# Changing a minibinder against an RxLR-like protein

The target is an RxLR-like protein from the Peronosporaceae. The surface covered by the starting 80-residue minibinder combines a helix face, partly hydrophobic and partly charged, with a short strand and an arginine-bearing segment beside it.

Target sequence: MPCSKLHVQSYGLFWFLSTVYLVHAAFFDTNLSTDTVFNLIVRRPRVAGGTLTIPIDSSVRLVKCSRGEARYNTIRLRYGISRKCLILRASDTLERDKWLVGIIQAMAALQNIGPYLPISAVD

Starting binder: MKYEVEYDGKKYYILDLDDLDPDDEETQGFAELYDENGKLIKLKVDIYFFDSDDNDSYKLFIFIKDGDKLKYVSFKVKYK

Here is the predicted structure of the unmutated complex.
């Protein structure tokens, strides 16, 4: 699972270098339809709001950035009932892709056995 | 336009992404796979679309389950 230092937007305008990682939820229930499997942990400096824990649950959505934001390797995540927004910047395109894939894999862990179907299930 | 996916030594194809709107806010969709003979495989795969680092393209991810893992391939796709 990804773990790296990313810049995190706080207060709408400011970027703070933060440690960001995915971790298995501590109390995993075998009934996957009701529980989260991963948490996204965002350890911001205290002045930037401190540590934020986001359960990767059914409320989580990755949202496209503007083309200008893509030049800054931006990741936009909506989460929670109130549709809060987490905005991250990776250091390069490879790190951004790694995080996009990691978050998608964490979201897919909530689904039933297998996503819509691996190629191997067809053959 | 078609995109090739290789899995377990076999080649599969995704056809007809013309219905996709890369400017849509939605980042997730599904695509159908075809084999080398053009036969439709009756299953769908997850696809994701994200903005790219330039103005002329978007990034397409195709996710493929391999045992307990969800693997992927990716392509940069130019706008028409």
């Amino acid at each position: 699972m990804p773990c790296s230092k990313l810049h995190v937007q706080s207060y709408g305008l400011f970027w703070f270098l933060s440690t960001v990682y995915l971790v298995h939820a501590a109390f995993f229930d075998t009934n996957l339809s009701t529980d989260t499997v991963f948490n996204l942990i965002v350890r911001r400096p205290r002045v930037a709001g401190g540590t934020l824990t986001i359960p990767i649950d059914s409320s989580v959505r990755l949202v496209k950035c503007s083309r200008g934001e893509a030049r800054y390797n931006t990741i936009r995540l909506r989460y929670g009932i109130s549709r809060k927004c987490l905005i991250l910047r990776a250091s390069d395109t490879l790190e951004r892709d790694k995080w996009l894939v990691g978050i998608i894999q964490a979201m897919a862990a909530l689904q039933n056995i297998g996503p819509y179907l691996p190629i191997s299930a067809v053959d | 336009m078609k995109y090739e996916v290789e899995y377990d030594g076999k080649k599969y194809y995704i056809l007809d992404l013309d219905d996709l709107d890369p400017d849509d806010e939605e980042t997730q969709g599904f695509a159908e796979l075809y084999d080398e003979n053009g036969k439709l495989i009756k299953l769908k795969v997850d696809i994701y679309f994200f903005d790219s680092d330039d103005n002329d393209s978007y990034k397409l991810f195709i996710f493929i389950k391999d045992g307990d893992k969800l693997k992927y391939v990716s392509f940069k796709v130019k706008y028409k």

All structures and binding changes here are computed, not measured. Each design is built on and compared with the template, meaning the best design so far.

## K59E

Binder K59, on strand 5, forms a salt bridge with target D97. Consider reversing its charge: predicted affinity falls sharply relative to the template.

No reliable complex emerges. Losing the bridge and placing a long acidic side chain near target D97 may both contribute.

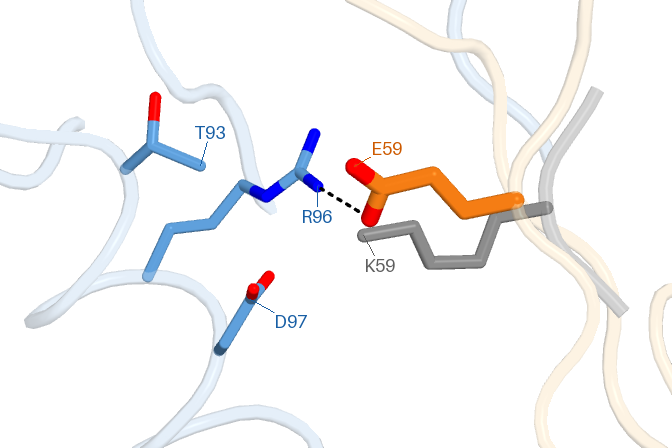
K59E near target T93, R96 and D97, with the old side chain gray, the new one orange and target residues blue. Only one of the repeated predictions is pictured each time, with dashes for its possible hydrogen bonds; the text follows the consensus of the predictions, so the two can differ.

## F50Y

Binder F50, on strand 4, rests against target L62, L100 and I104. I'd call F50Y a loser for predicted binding.

The tyrosine contacts target R96 and L100 but leaves L62 and I104, and binder D51 loses its salt bridge to target R96. The hydroxyl probably suits this hydrophobic patch poorly.

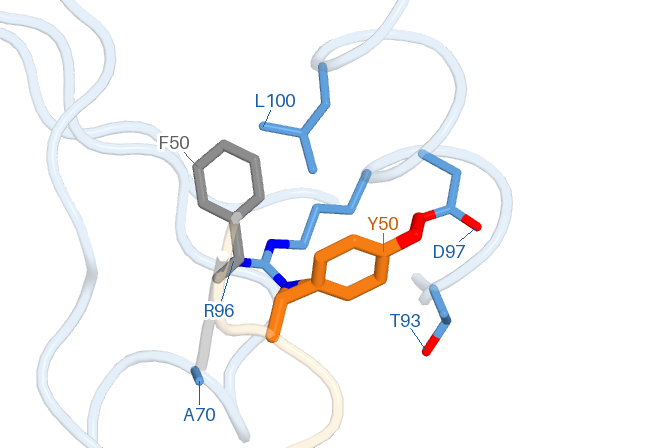
F50Y near target R96 and L100, with the old binder overlaid on the new pose.

## D66E

Binder D66 has no lasting target contact. Lengthening it to glutamate leaves modelled binding about the same.

The glutamate also stays clear of the target, which may explain the tolerance, although the pose shifts. The template keeps D66.

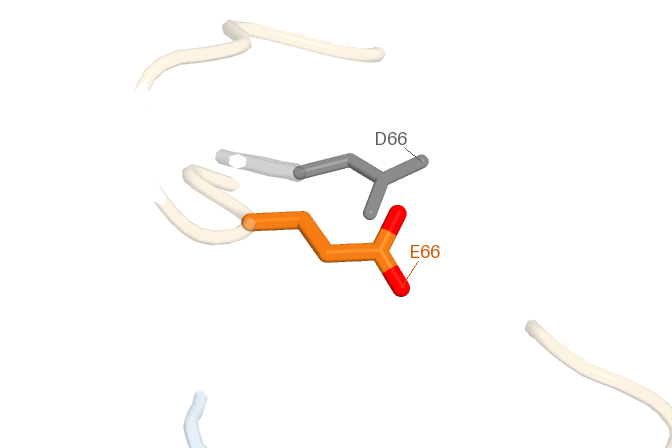
D66E, with no target residue near enough to draw.

## F61W

Binder F61, on strand 5, lies against target D97 and V101. Computed for F61W: weaker binding.

Tryptophan touches the same residues, but the pose shifts and binder T27 loses its hold on target L62, V63 and K64. The larger ring may push the binder out of place.

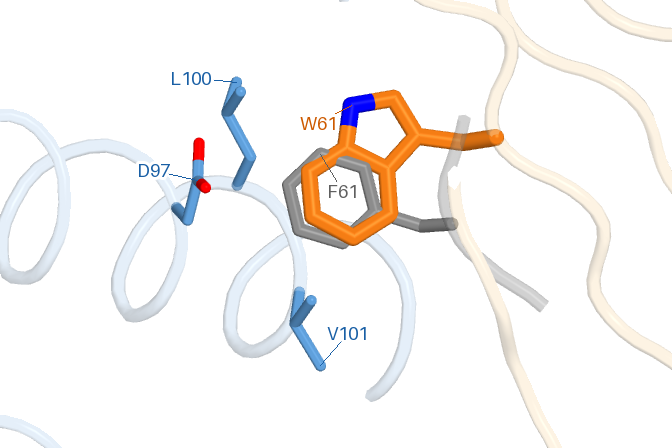
F61W beside target D97, L100 and V101.

## D21N+D53V+F61L

Binder D21 grazes target K64, D53 grazes target A70, R71 and T93, and F61 meets target D97 and V101. Predicted affinity for this combination declines from the template.

The binder has no dependable placement. Leucine may cover the helix less well than phenylalanine, but either loop change could also be responsible.

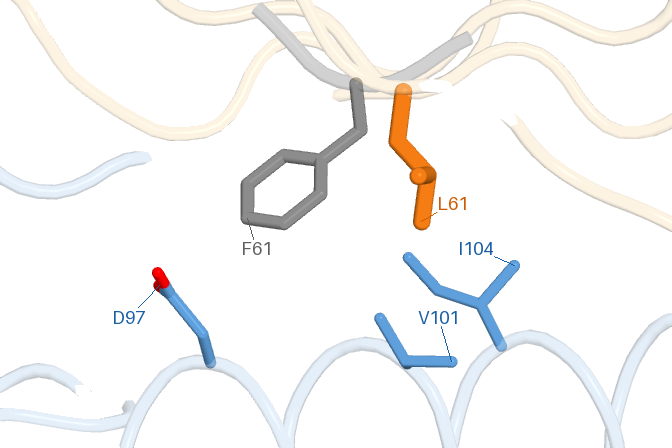
F61L beside target D97, V101 and I104.

## D51N+S52T+K59D

Binder D51 hydrogen-bonds to the backbone of target C65 and forms a salt bridge with target R96. Binder S52 brushes target A70, while K59 pairs with target D97. Consider all three changes together: predicted affinity rises, and this becomes the template.

Binder N51 keeps the bond to target C65 and touches K64 and R67, while T52 remains peripheral. Binder D59 takes over the bridge to target R96, despite lying near the like-charged D97. Contacts also appear with the target's tail at Y116 to P118.

Charge alone therefore cannot explain K59E. The shorter aspartate may fit better, or removing the acid at binder position 51 may free target R96 for a new partner. No single change can take the credit.

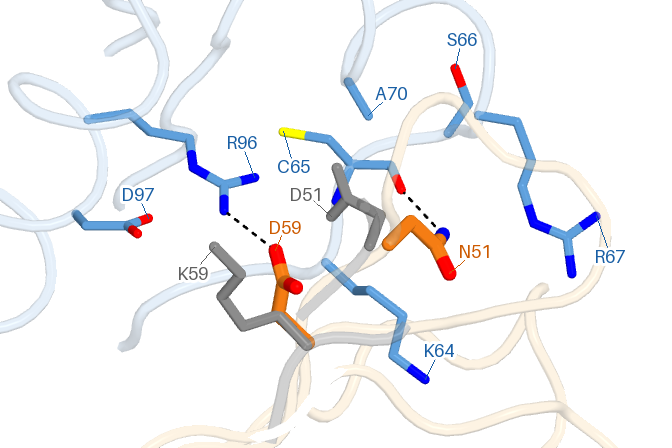
D51N and K59D among target K64, C65, R67, R96 and D97.

## K39F

Binder K39 sits in a loop without a steady partner on the target. I'd call K39F neutral for predicted binding.

The ring finds no partner either. Elsewhere, a bond to target K64 appears while contacts with target Y116 and L117 disappear. The template is unchanged.

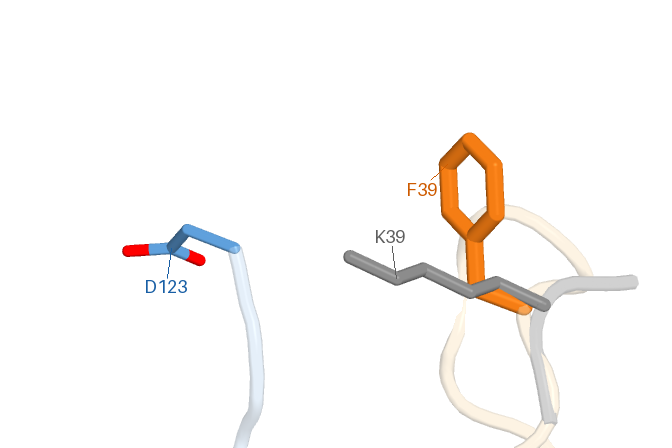
K39F with target D123.

## S74K

Binder S74, on strand 6, makes no persistent target contact. With lysine in its place, modelled binding improves, and S74K joins the template.

The lysine lies against target D97 and forms a salt bridge with it. That pairing likely outweighs the nearness of positive target R96 and the contacts lost as the pose shifts. Each of these two target charges now has an opposite charge on the binder.

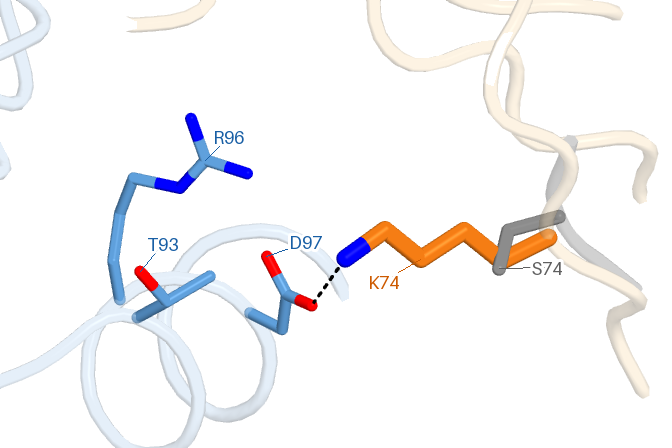
S74K beside target T93, R96 and D97.

## L43D

In the current template, binder L43 has no stable target contact. Computed for L43D: weaker binding, so leucine stays.

Aspartate makes no lasting contact either, and the contacts do not explain the decline.

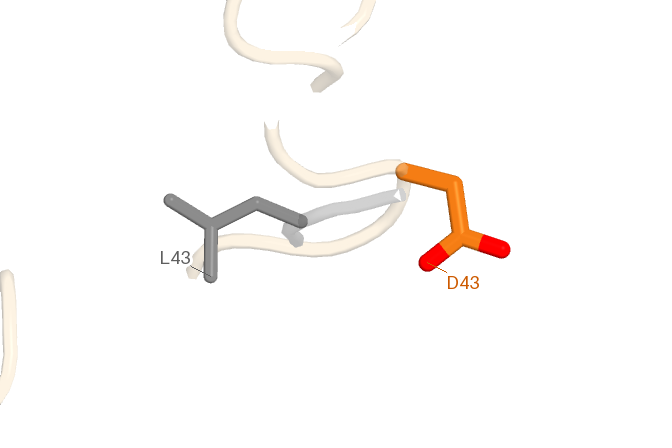
L43D, with the old binder overlaid on the new pose and no target residue close enough to draw.

## E26I+F49K+F61Y

Binder E26 and F49 only skim target K64, while F61 rests on target D97 and V101. Predicted affinity shows a steep decline from the template.

No trustworthy pose results. A hydroxyl at binder position 61 may fit badly, and lysine at 49 may disturb the fold or repel target K64, but these effects cannot be separated.

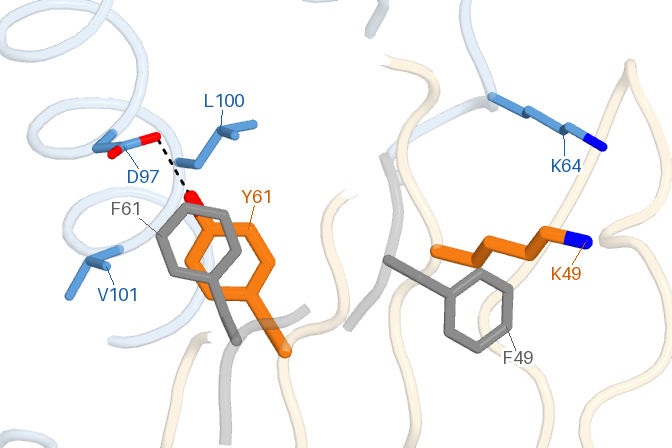
F61Y and F49K with target K64, D97, L100 and V101.

## V45I+K71Y+V73A

Binder V45, on strand 4, and K71 and V73, on strand 6, all lack steady target contacts. Consider replacing them together: predicted affinity is raised, and all three changes enter the template.

Binder Y71 lies against target I119, A73 lightly touches target I119 and A121, and I45 stays out of contact. The pose shifts, and strand 1 engages the tail too: binder V5 and Y7 meet target I119, while binder E4 bonds backbone to backbone with target V122. Binder L70 leaves target Q105. The group probably offers a better hydrophobic bed for the tail, though no member is tested alone.

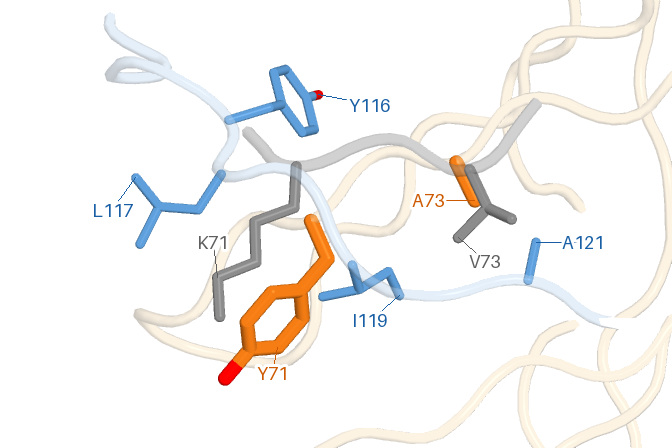
K71Y and V73A beside target Y116, L117, I119 and A121.

## F61P

Binder F61 now covers target D97, L100 and V101. I'd call F61P a heavy loser for predicted binding.

The complex can no longer be modelled with confidence. Proline removes both the aromatic ring and a backbone hydrogen-bond donor, so it likely damages the strand as well as the contact.

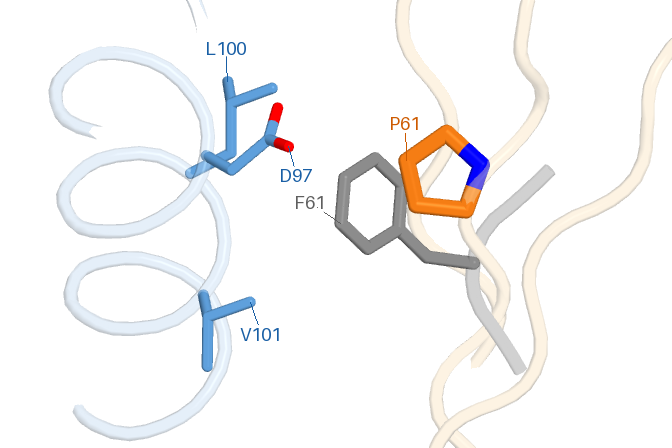
F61P overlaid on the earlier design's pose, near target D97, L100 and V101.

## Y7W+F61R+Y72F

Binder Y7 touches target I119, and F61 covers the helix. Binder Y72 contacts target V101 and Y116 to P118, and its backbone pairs with target L117 and I119. With the three changes, modelled binding declines severely.

The placement becomes uncertain. Arginine against the hydrophobic target L100 and V101 is a plausible cause, so this says little about Y7W or Y72F individually.

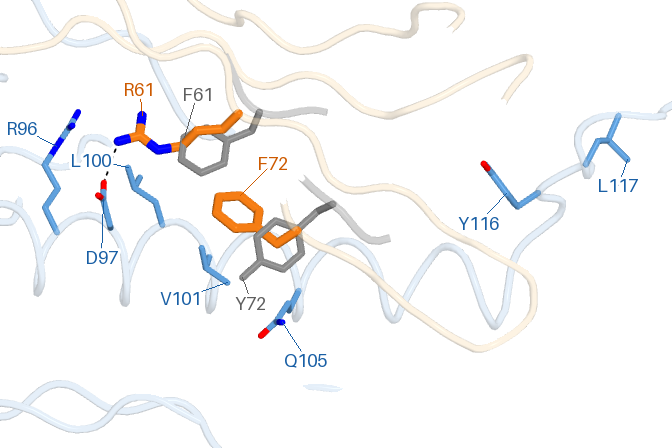
Y72F and F61R near target D97, L100, V101, Y116 and L117.

## T52S

Binder T52 brushes target R67 and A70. Computed for the return to serine: essentially unaltered binding.

Serine still grazes target A70. The template keeps threonine, but its methyl group seems to matter little, suggesting that D51N and K59D supplied the earlier gain.

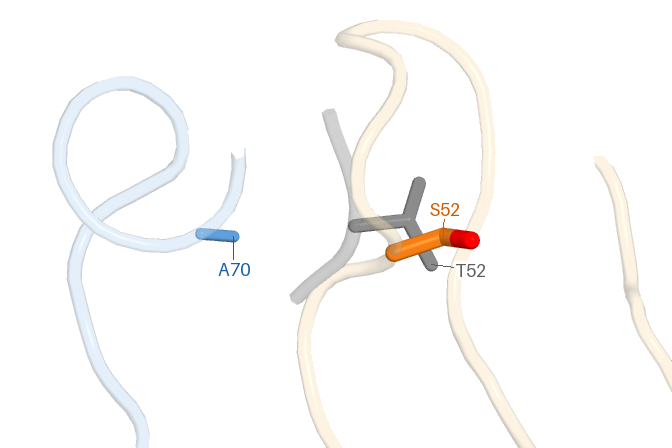
T52S beside target A70.

## E4V+K65V+Y72I

Binder E4 pairs with the backbone of target V122, K65 touches target I113, and Y72 spans the helix and tail. Predicted affinity drops far below the template's.

The valines touch target V122 and I113, respectively. Binder I72 keeps the backbone bonds and contacts with target V101 and Y116, but loses side-chain contact with L117 and P118. Backbone pairing may be insufficient without a broad ring, although the other changes could contribute.

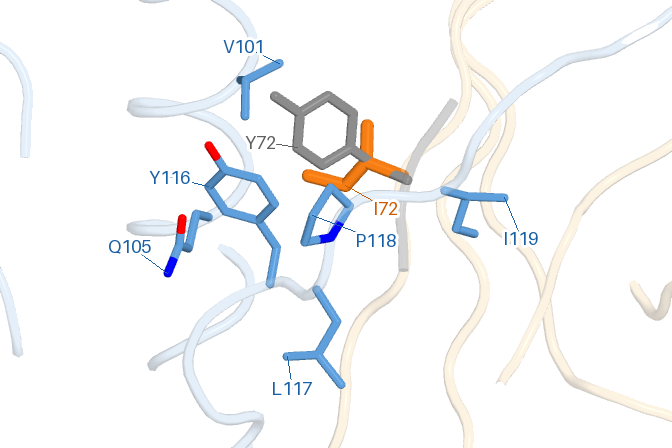
Y72I among target V101 and Y116 to I119.

## E25D+Y71E+Y72V

Binder E25 contacts target V63 and K64 and forms a salt bridge with target R78. Binder Y71 and Y72 hold the tail. Consider these three replacements: predicted affinity is greatly lowered.

Binder D25 preserves the glutamate's contacts, but E71 has no steady partner and V72 retains only target V101. The pose shifts, and strand 1 loses contacts with target I119 and V122. Removing both rings probably releases the tail.

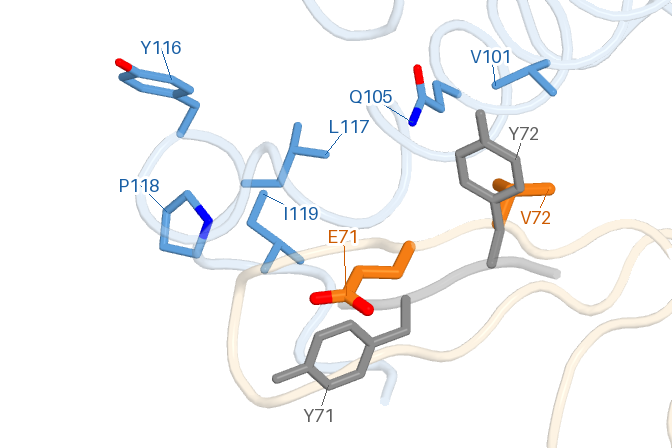
Y72V and Y71E near target V101, Y116, L117 and I119.

## E4R

Binder E4 meets target V122 through its backbone. I'd call E4R neutral for predicted binding, and the template keeps glutamate.

Arginine preserves that bond and adds a salt bridge to target D123. An ion pair at an exposed chain end may be worth little, since water competes for both charges.

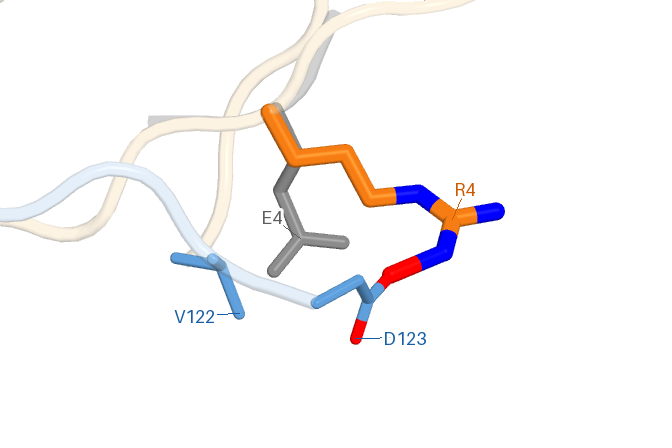
E4R beside target V122 and D123.

## D24E+F50V+T52I

Binder D24 makes a backbone hydrogen bond with target K64, F50 rests on target L62 and L100, and T52 skims target R67 and A70. The modelled outcome is a large decline in binding.

Binder E24 only grazes target K64, V50 contacts target R96 and L100 but misses L62, and I52 remains marginal. The loop spanning binder D21 to E25 also loosens. As with F50Y, losing target L62 may matter, though that loop could share the blame.

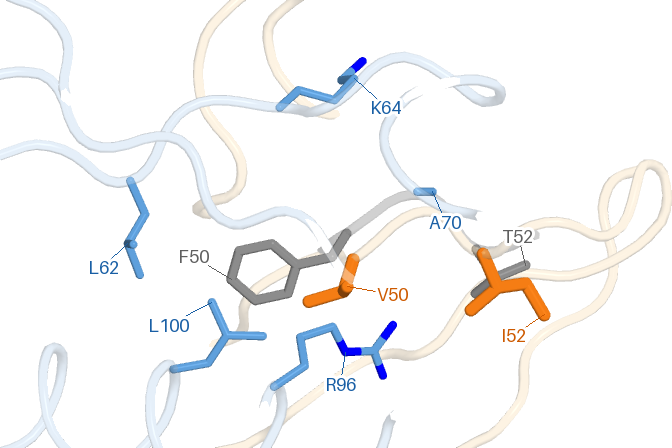
F50V and T52I near target L62, A70, R96 and L100.

## E26H+L70I+K74E

Binder E26 brushes target K64, L70 lies along target I113 to Y116 with a backbone bond to L117, and K74 pairs with target D97. Computed for this combination: much weaker binding.

No convincing pose remains. Turning the partner of target D97 into an acid is a likely cause, consistent with S74K, but the other changes are not isolated.

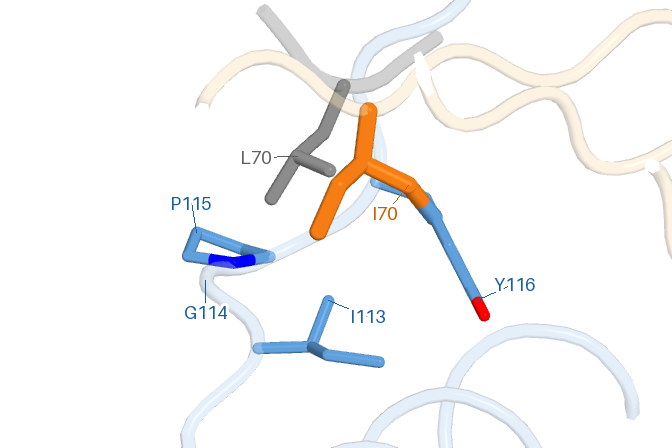
L70I beside target I113, G114, P115 and Y116.

## What this target wants

The best design carries V45I+D51N+S52T+K59D+K71Y+V73A+S74K. It is predicted to bind far better than the start, with a confidently modelled interface.

Final binder: MKYEVEYDGKKYYILDLDDLDPDDEETQGFAELYDENGKLIKLKIDIYFFNTDDNDSYDLFIFIKDGDKLYYAKFKVKYK

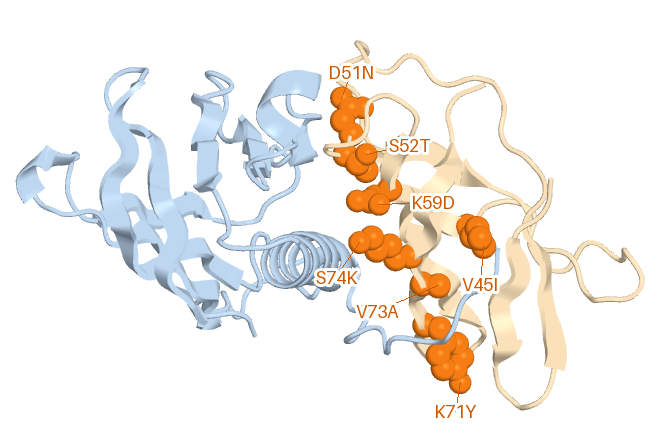
The final complex, with the target pale blue, the binder pale orange and side chains that differ from the start as orange spheres.

The predictions favor phenylalanine at binder positions 50 and 61, covering target L62, L100 and V101. Even aromatic substitutes fare worse. At the helix's charged end, they favor lysine at binder 74 for target D97, and aspartate at 59 for target R96, the latter supported only alongside asparagine at 51.

Along the target's tail, they favor backbone pairing through binder E4, L70 and Y72, backed by hydrophobic side chains, especially the tyrosines at 71 and 72. That evidence comes from combined changes. Across the interface, the binder loop from D21 to T27 holds target L62 to K64 and is worth preserving.

The predictions argue against proline in strand 5, against stripping the rings from strand 6, and against acids at binder 43 and, less certainly, 74. The changes tried singly at binder 4, 39, 52 and 66 offer little expected gain, even when one adds a salt bridge.